Mutations in a minibinder against a Bacteroidales DUF177 domain-containing protein

The starting design is a 67-residue helical minibinder directed at a DUF177 domain-containing protein from Bacteroidales.

Target: MGKFTAFKVQLASLPDGHHEQDFEITTEFFKNMENTDIISSDVKVHLDLVKKNDTYDCRFHCKGMLQIPCDRCLDPLDHEVDTEYHVIVKYGENYDDGADNLLVIPYSNSYLNVAYILYDTILLTIPLRHVHPMGKCNRAMAAVLSRHKGGGDEETEEALDDVDAEIESGSED

Starting design: PEDLRRYPEQYINIVRSMGHGEEYEEPNSADLEAAIARGDRPAVLAIIARKLRQFHRKYFGPDPLDQ

Binder helices 1 and 3 lie against the target helix bearing Tyr116, Asp120 and Leu124. Helix 1 also reaches the target loop around Leu128, helix 3 borders the acidic target loop from Asp97 to Asp100, and the binder's tail rests near target Phe4 and Asn113. All structures and binding effects are computed from modelled interfaces, not measured. Every mutation is made in the binder's working design, the best so far, and judged against it.

Mutant 1. In Q10R+I47L+L65Y, Gln10 of helix 1 starts out hydrogen-bonded to the backbone of target Leu123 and Ile126, Ile47 of helix 3 grazes target Asp100, and tail residue Leu65 contacts target Phe4, Asn113, Ala115 and Tyr116. The combination is expected to weaken the complex. Arg10 keeps backbone bonds but loses target Leu128, while Tyr65 shifts to target Leu112 and Ile117. Either rearrangement could be costly.

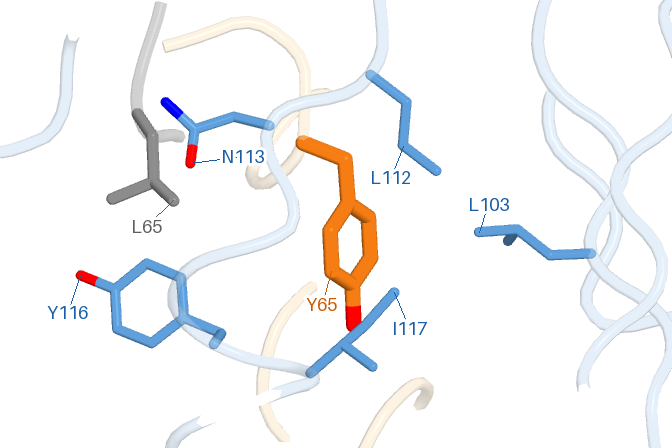
L65Y near target Leu112, Asn113 and Ile117, with the old binder overlaid on the new pose (old side chain gray, new orange, target residues blue). Throughout, dashed lines are the polar contacts of just the one model drawn; the text goes by what most predictions agree on, which may be fewer bonds.

Mutant 2. A46K lengthens a helix 3 alanine resting against target Asp100. The predicted change in binding is a large decrease. Lys46 contacts target Asn101 and forms no salt bridge, suggesting that a long side chain fits poorly despite the nearby negative charge.

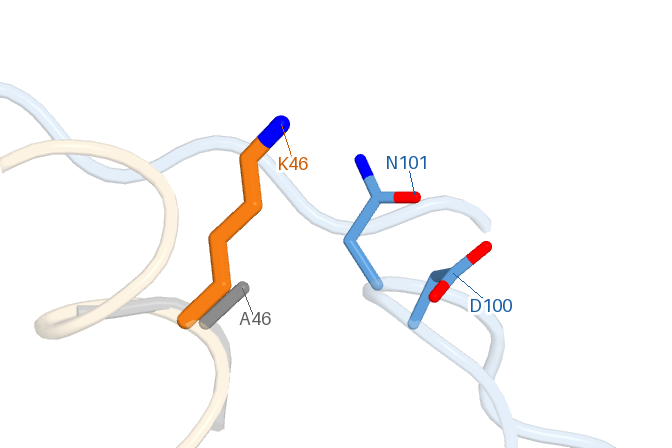
A46K beside target Asp100 and Asn101.

Mutant 3. Q54I replaces a helix 3 glutamine touching target Asp97. It is predicted to be highly unfavorable, and no reliable binding arrangement emerges. A branched hydrocarbon probably suits this acidic loop less well than an amide.

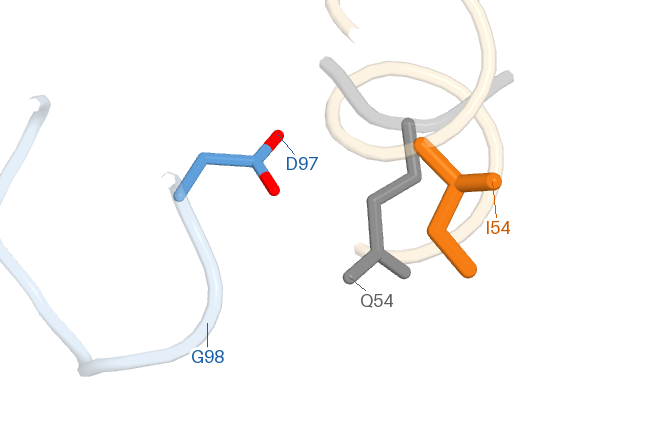
Q54I beside target Asp97 and Gly98.

Mutant 4. Q10E+I47V changes the glutamine bonded to the target backbone and the isoleucine skirting target Asp100. The pair is computed to harm binding. Val47 remains marginal, while Glu10 bonds to the backbone of target Leu128 and abandons Leu123, Leu124 and Ile126. A carboxylate cannot donate hydrogen bonds to carbonyls, which may explain the shift.

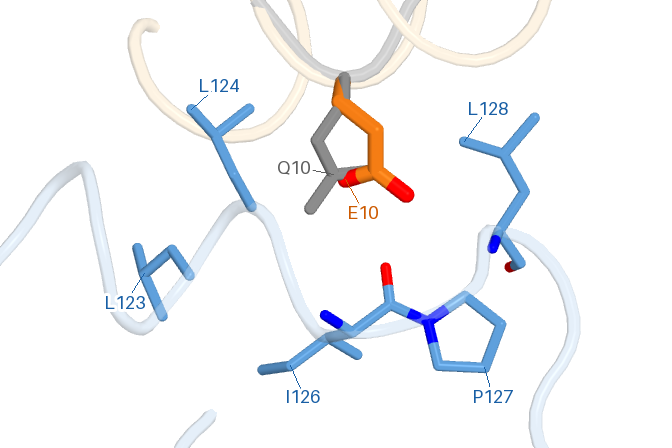
Q10E with target Leu123, Leu124, Ile126 and Leu128.

Mutant 5. A46E+P64E+L65Y alters the alanine beside target Asp100 and the tail residues Pro64 and Leu65, both touching target Tyr116. The model indicates a much weaker interface and cannot place the binder with confidence. Repulsion between Glu46 and target Asp100 is plausible, but the tail changes could also contribute.

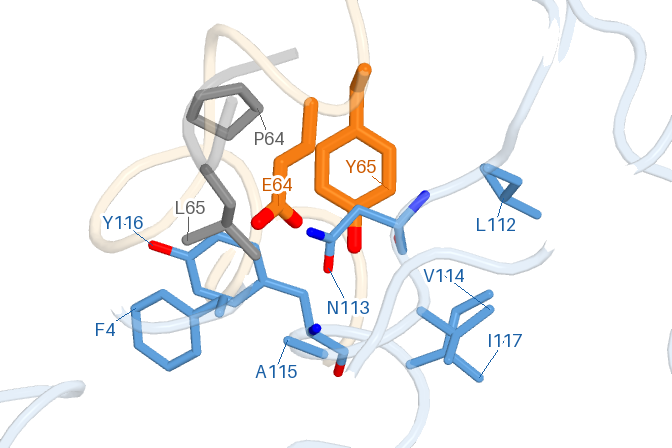
P64E and L65Y overlaid on the earlier pose, near target Phe4, Asn113 and Tyr116.

Mutant 6. F60D removes a helix 3 ring lying against target Tyr116. It is expected to leave the complex about as stable, and is not kept. Asp60 hydrogen-bonds to the same tyrosine, perhaps compensating for the lost packing.

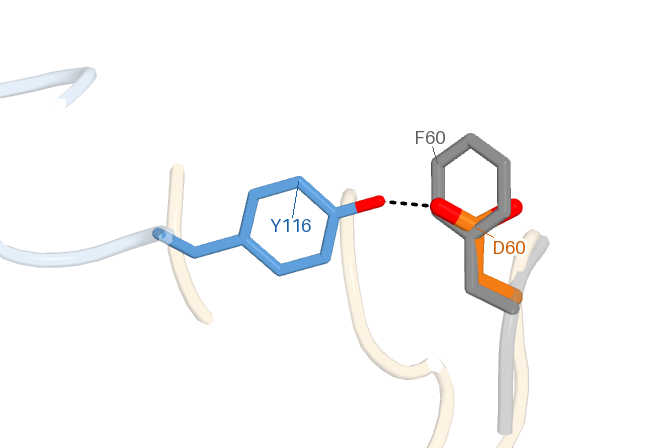
F60D beside target Tyr116.

Mutant 7. L52R replaces a helix 3 leucine that contacts target Asp120 and Leu124. Predicted binding drops sharply, with no dependable pose. Despite the neighboring aspartate, the space probably cannot accommodate a long, charged side chain.

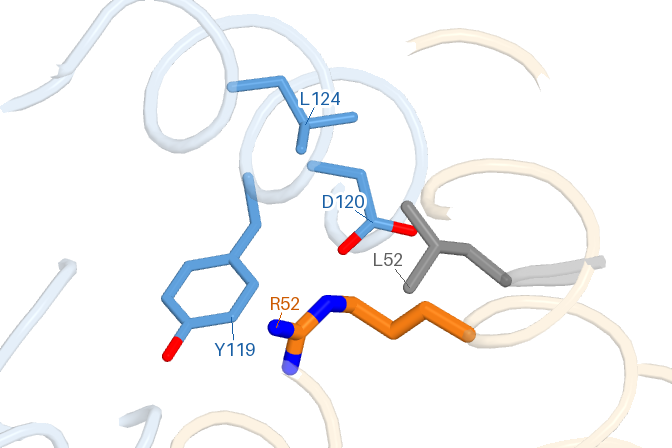
L52R with target Tyr119, Asp120 and Leu124.

Mutant 8. Y7W+D31K+H56V changes Tyr7 of helix 1, which brushes target Leu124; Asp31 of helix 2, near the like-charged target Asp100; and His56 of helix 3, which touches target Tyr116 and hydrogen-bonds to Asp120. The set is predicted to be very unfavorable, and its placement is uncertain. Valine cannot make that hydrogen bond, though its share of the loss is unknown.

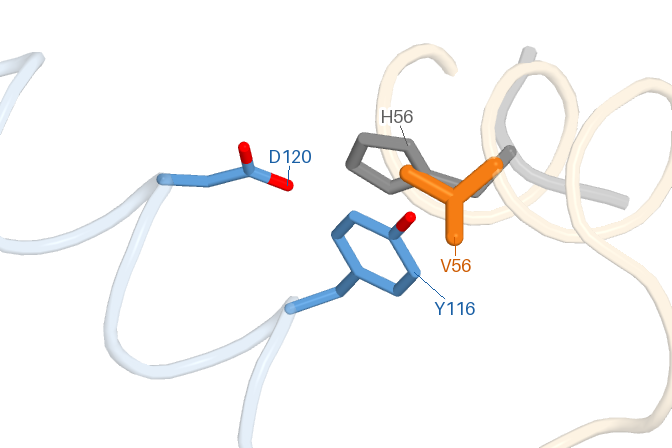
H56V overlaid on the earlier pose, near target Tyr116 and Asp120.

Mutant 9. N13Y+L52Y puts tyrosines at Asn13 of helix 1, in faint contact with target Leu128, and at Leu52, against target Asp120 and Leu124. The computed harm to binding is large, and no convincing complex forms. Crowding at position 52 would agree with L52R, but Tyr13 may share responsibility.

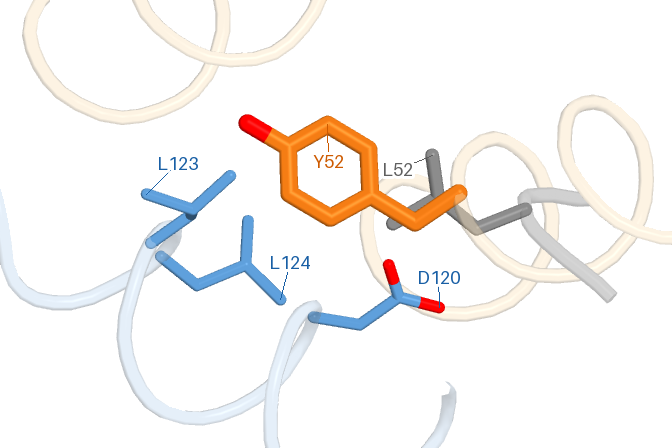
L52Y with target Asp120, Leu123 and Leu124.

Mutant 10. M18F+L52F+H56L changes Met18 of helix 1, which touches target Tyr116 and Tyr119, and both Leu52 and His56 beside target Asp120. The model gives a greatly weakened interface without a trustworthy pose. Added bulk and the loss of a polar partner for that aspartate are both possible causes.

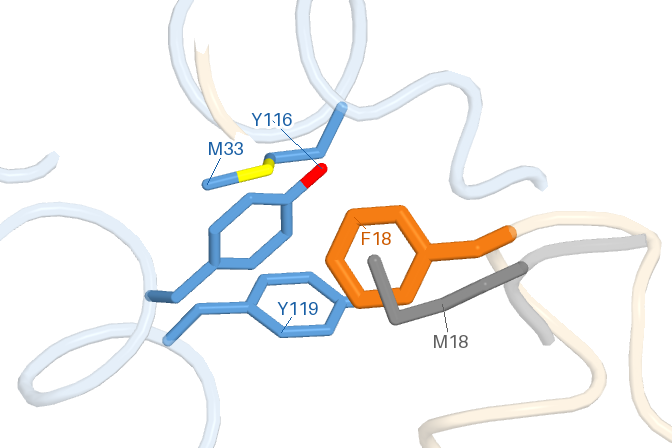
M18F overlaid on the earlier pose, near target Met33, Tyr116 and Tyr119.

Mutant 11. L52I+D63I exchanges the leucine against target Asp120 and Leu124 for its isomer and replaces tail residue Asp63, which hydrogen-bonds to target Asn109. The pair is expected to weaken the complex severely, leaving its geometry unresolved. Position 52 may be sensitive to shape as well as size, although losing the tail's hydrogen bond could also matter.

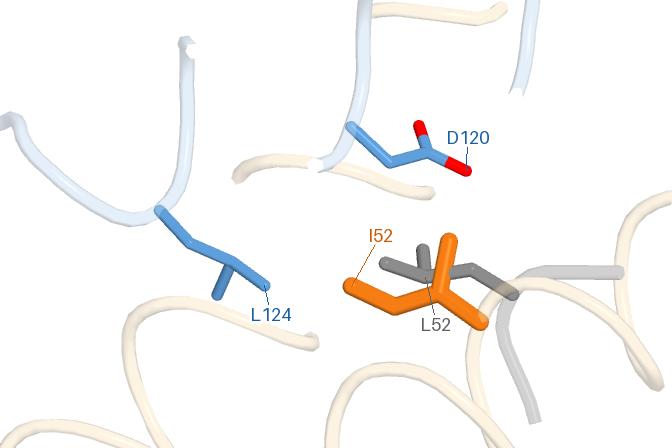
L52I with target Asp120 and Leu124.

Mutant 12. E9P replaces a helix 1 glutamate lying against target Leu128. The predicted change is a steep decrease in binding, with no settled pose. Proline lacks a backbone amide hydrogen and probably distorts this end of the helix.

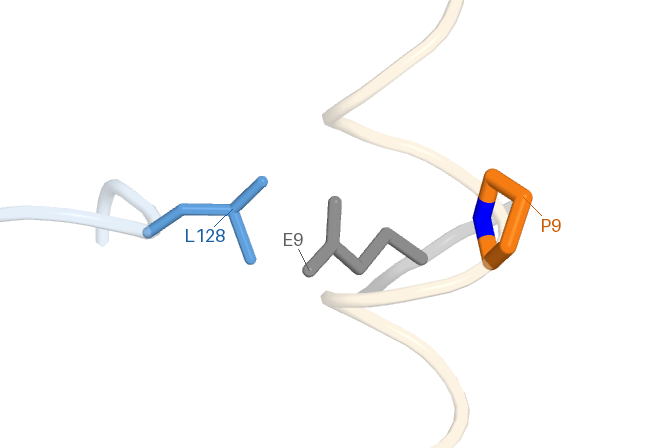
E9P beside target Leu128.

Mutant 13. A49I enlarges a helix 3 alanine touching target Tyr85. It is predicted to be roughly neutral and is not retained. Ile49 additionally reaches target Thr121 and Leu124, and binder Arg41 bonds to target Thr83, but binder Ser17 loses its bond to target Tyr119. There seems to be room here, though hydrocarbon alone brings no net gain.

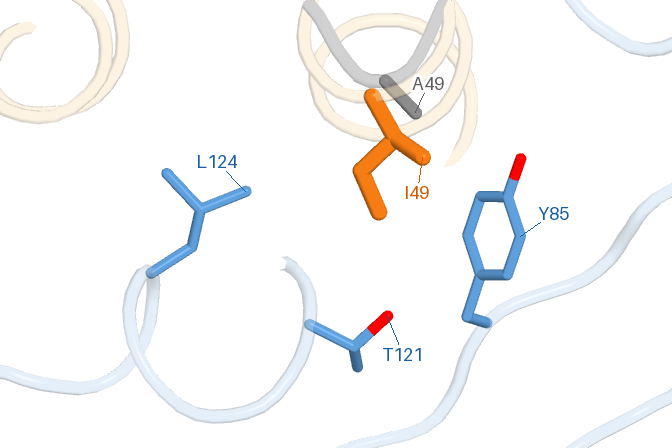
A49I with target Tyr85, Thr121 and Leu124.

Mutant 14. A49H places an imidazole at the same alanine beside target Tyr85. It is computed to benefit binding and becomes the working design. His49 contacts target Tyr85, Asp120, Thr121 and Leu124, although binder Arg50 loses its salt bridge to target Asp100. A flat, polar ring probably matches this partly polar site better than isoleucine.

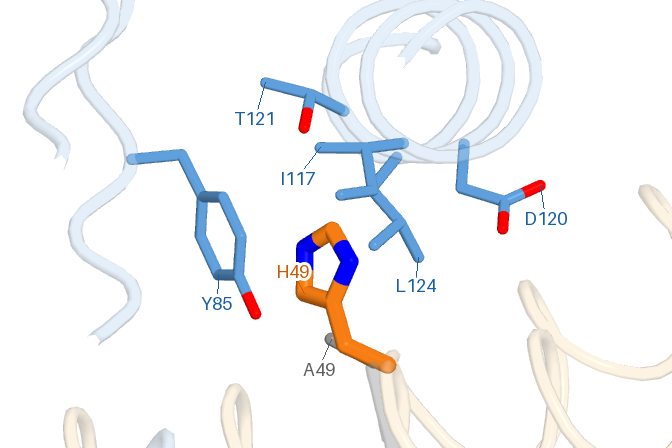
A49H with target Tyr85, Asp120, Thr121 and Leu124.

Mutant 15. Q10L+N13R changes Gln10, now bonded to the backbone of target Leu124 and Ile126, and Asn13, at the fringe of target Leu128. The model indicates a stronger interface, and both mutations are carried forward. Leu10 lies against target Leu124 and Leu128, Arg13 bonds to the backbone of target Ile126 and Pro127, and binder Arg50 regains its salt bridge. The pair appears to divide the glutamine's packing and bonding roles, but neither is tested alone.

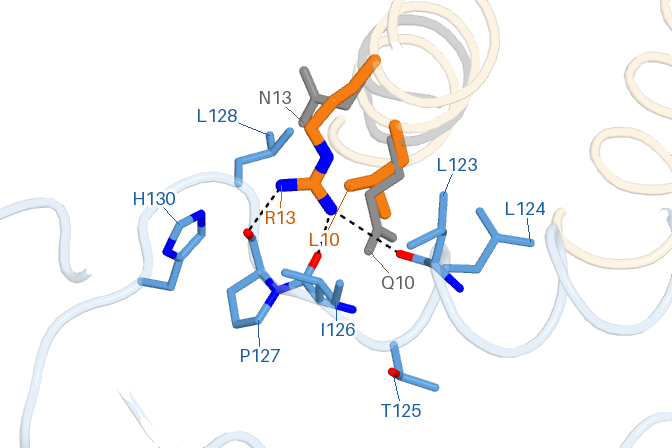
Q10L and N13R with target Leu124, Ile126, Pro127 and Leu128.

Mutant 16. E9R reverses the charge of the glutamate against target Leu128. It is expected to leave the complex essentially unchanged and is set aside. Arg9 keeps the same contact, suggesting that charge matters less here than an intact helix.

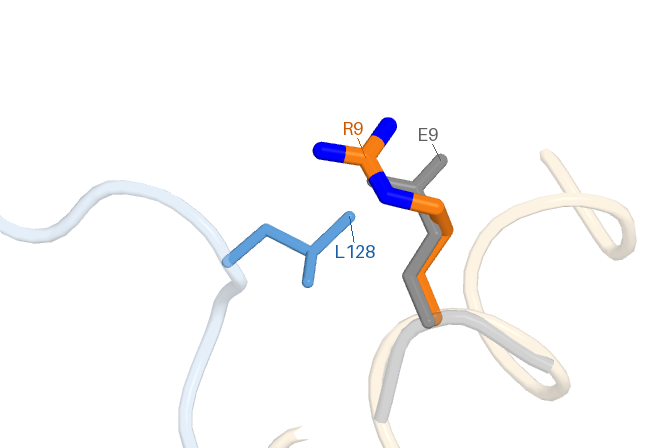
E9R beside target Leu128.

Mutant 17. S17Q+H56R+L65A changes Ser17 of helix 1, hydrogen-bonded to target Tyr119; His56, bonded to target Asp120; and Leu65, against target Phe4 and its neighbors. Predicted binding increases, and all three enter the working design. Gln17 bonds to target Asn35 as well as Tyr119, Arg56 forms a salt bridge with target Asp120, and Ala65 still touches target Phe4, Asn113 and Tyr116. The new polar interactions may outweigh binder Met18's loss of target Tyr116 and Tyr119, though no mutation can be credited individually.

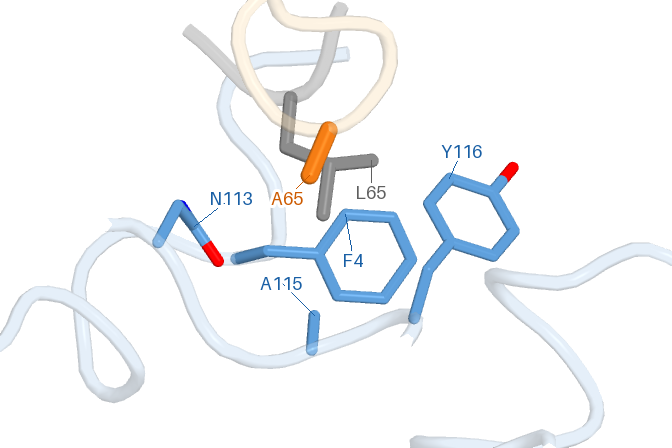
L65A with target Phe4, Asn113, Ala115 and Tyr116.

Mutant 18. P42D replaces a helix 3 proline with no persistent target contact. It is predicted to be about neutral and is not adopted. Asp42 likewise stays clear of the target, which probably explains the indifference.

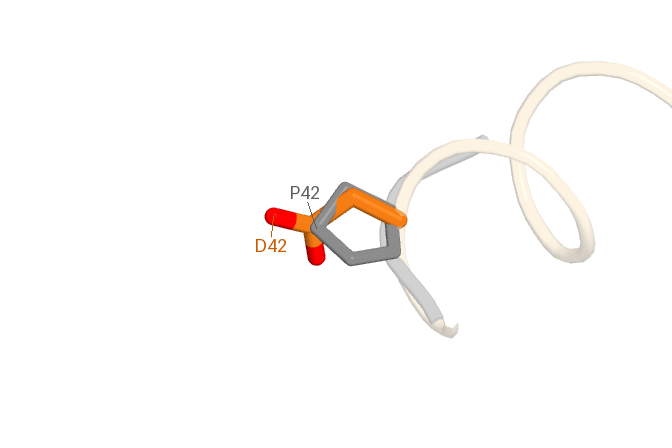
P42D, with no target residue near enough to draw.

The best design is mutant 17, carrying Q10L+N13R+S17Q+A49H+H56R+L65A. It is predicted to bind far better than the starting design, through a confidently modelled interface.

Final design: PEDLRRYPELYIRIVRQMGHGEEYEEPNSADLEAAIARGDRPAVLAIIHRKLRQFRRKYFGPDPADQ

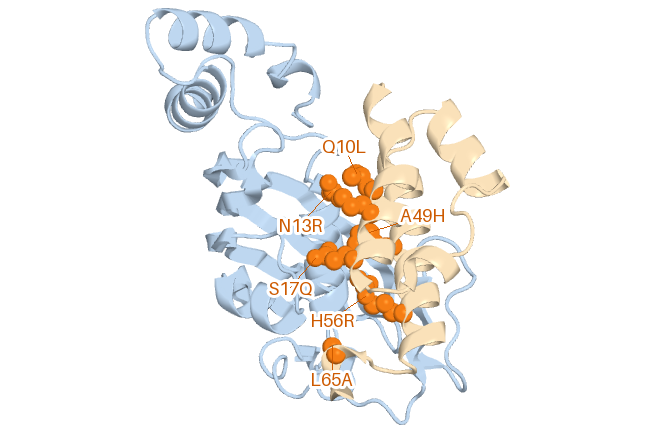
The final complex, with the target pale blue, the binder pale orange and the changed side chains as orange spheres.

The predictions favor a nonpolar patch over target Leu123, Leu124 and Leu128, supplied by binder Tyr7, Leu10, Ile14 and Ile48. Around it, they favor polar groups with specific partners: binder Arg13 for the target backbone near Ile126, Gln17 for target Asn35 and Tyr119, Arg56 for target Asp120, and Arg53 and Gln54 for target Asp97. Histidine suits binder position 49 beside target Tyr85, while alanine suffices at 65. Of the introduced residues, only His49 shows its benefit in isolation.

They also favor retaining binder Leu52 and a small residue at 46, whereas positions 9, 42 and 60 tolerate some change. Substitutions to avoid are proline at 9, lysine at 46, arginine at 52 and isoleucine at 54. On weaker evidence from combined mutants, the same holds for charged residues at 10, other replacements at 52, nonpolar residues at 56 and tyrosine at 65.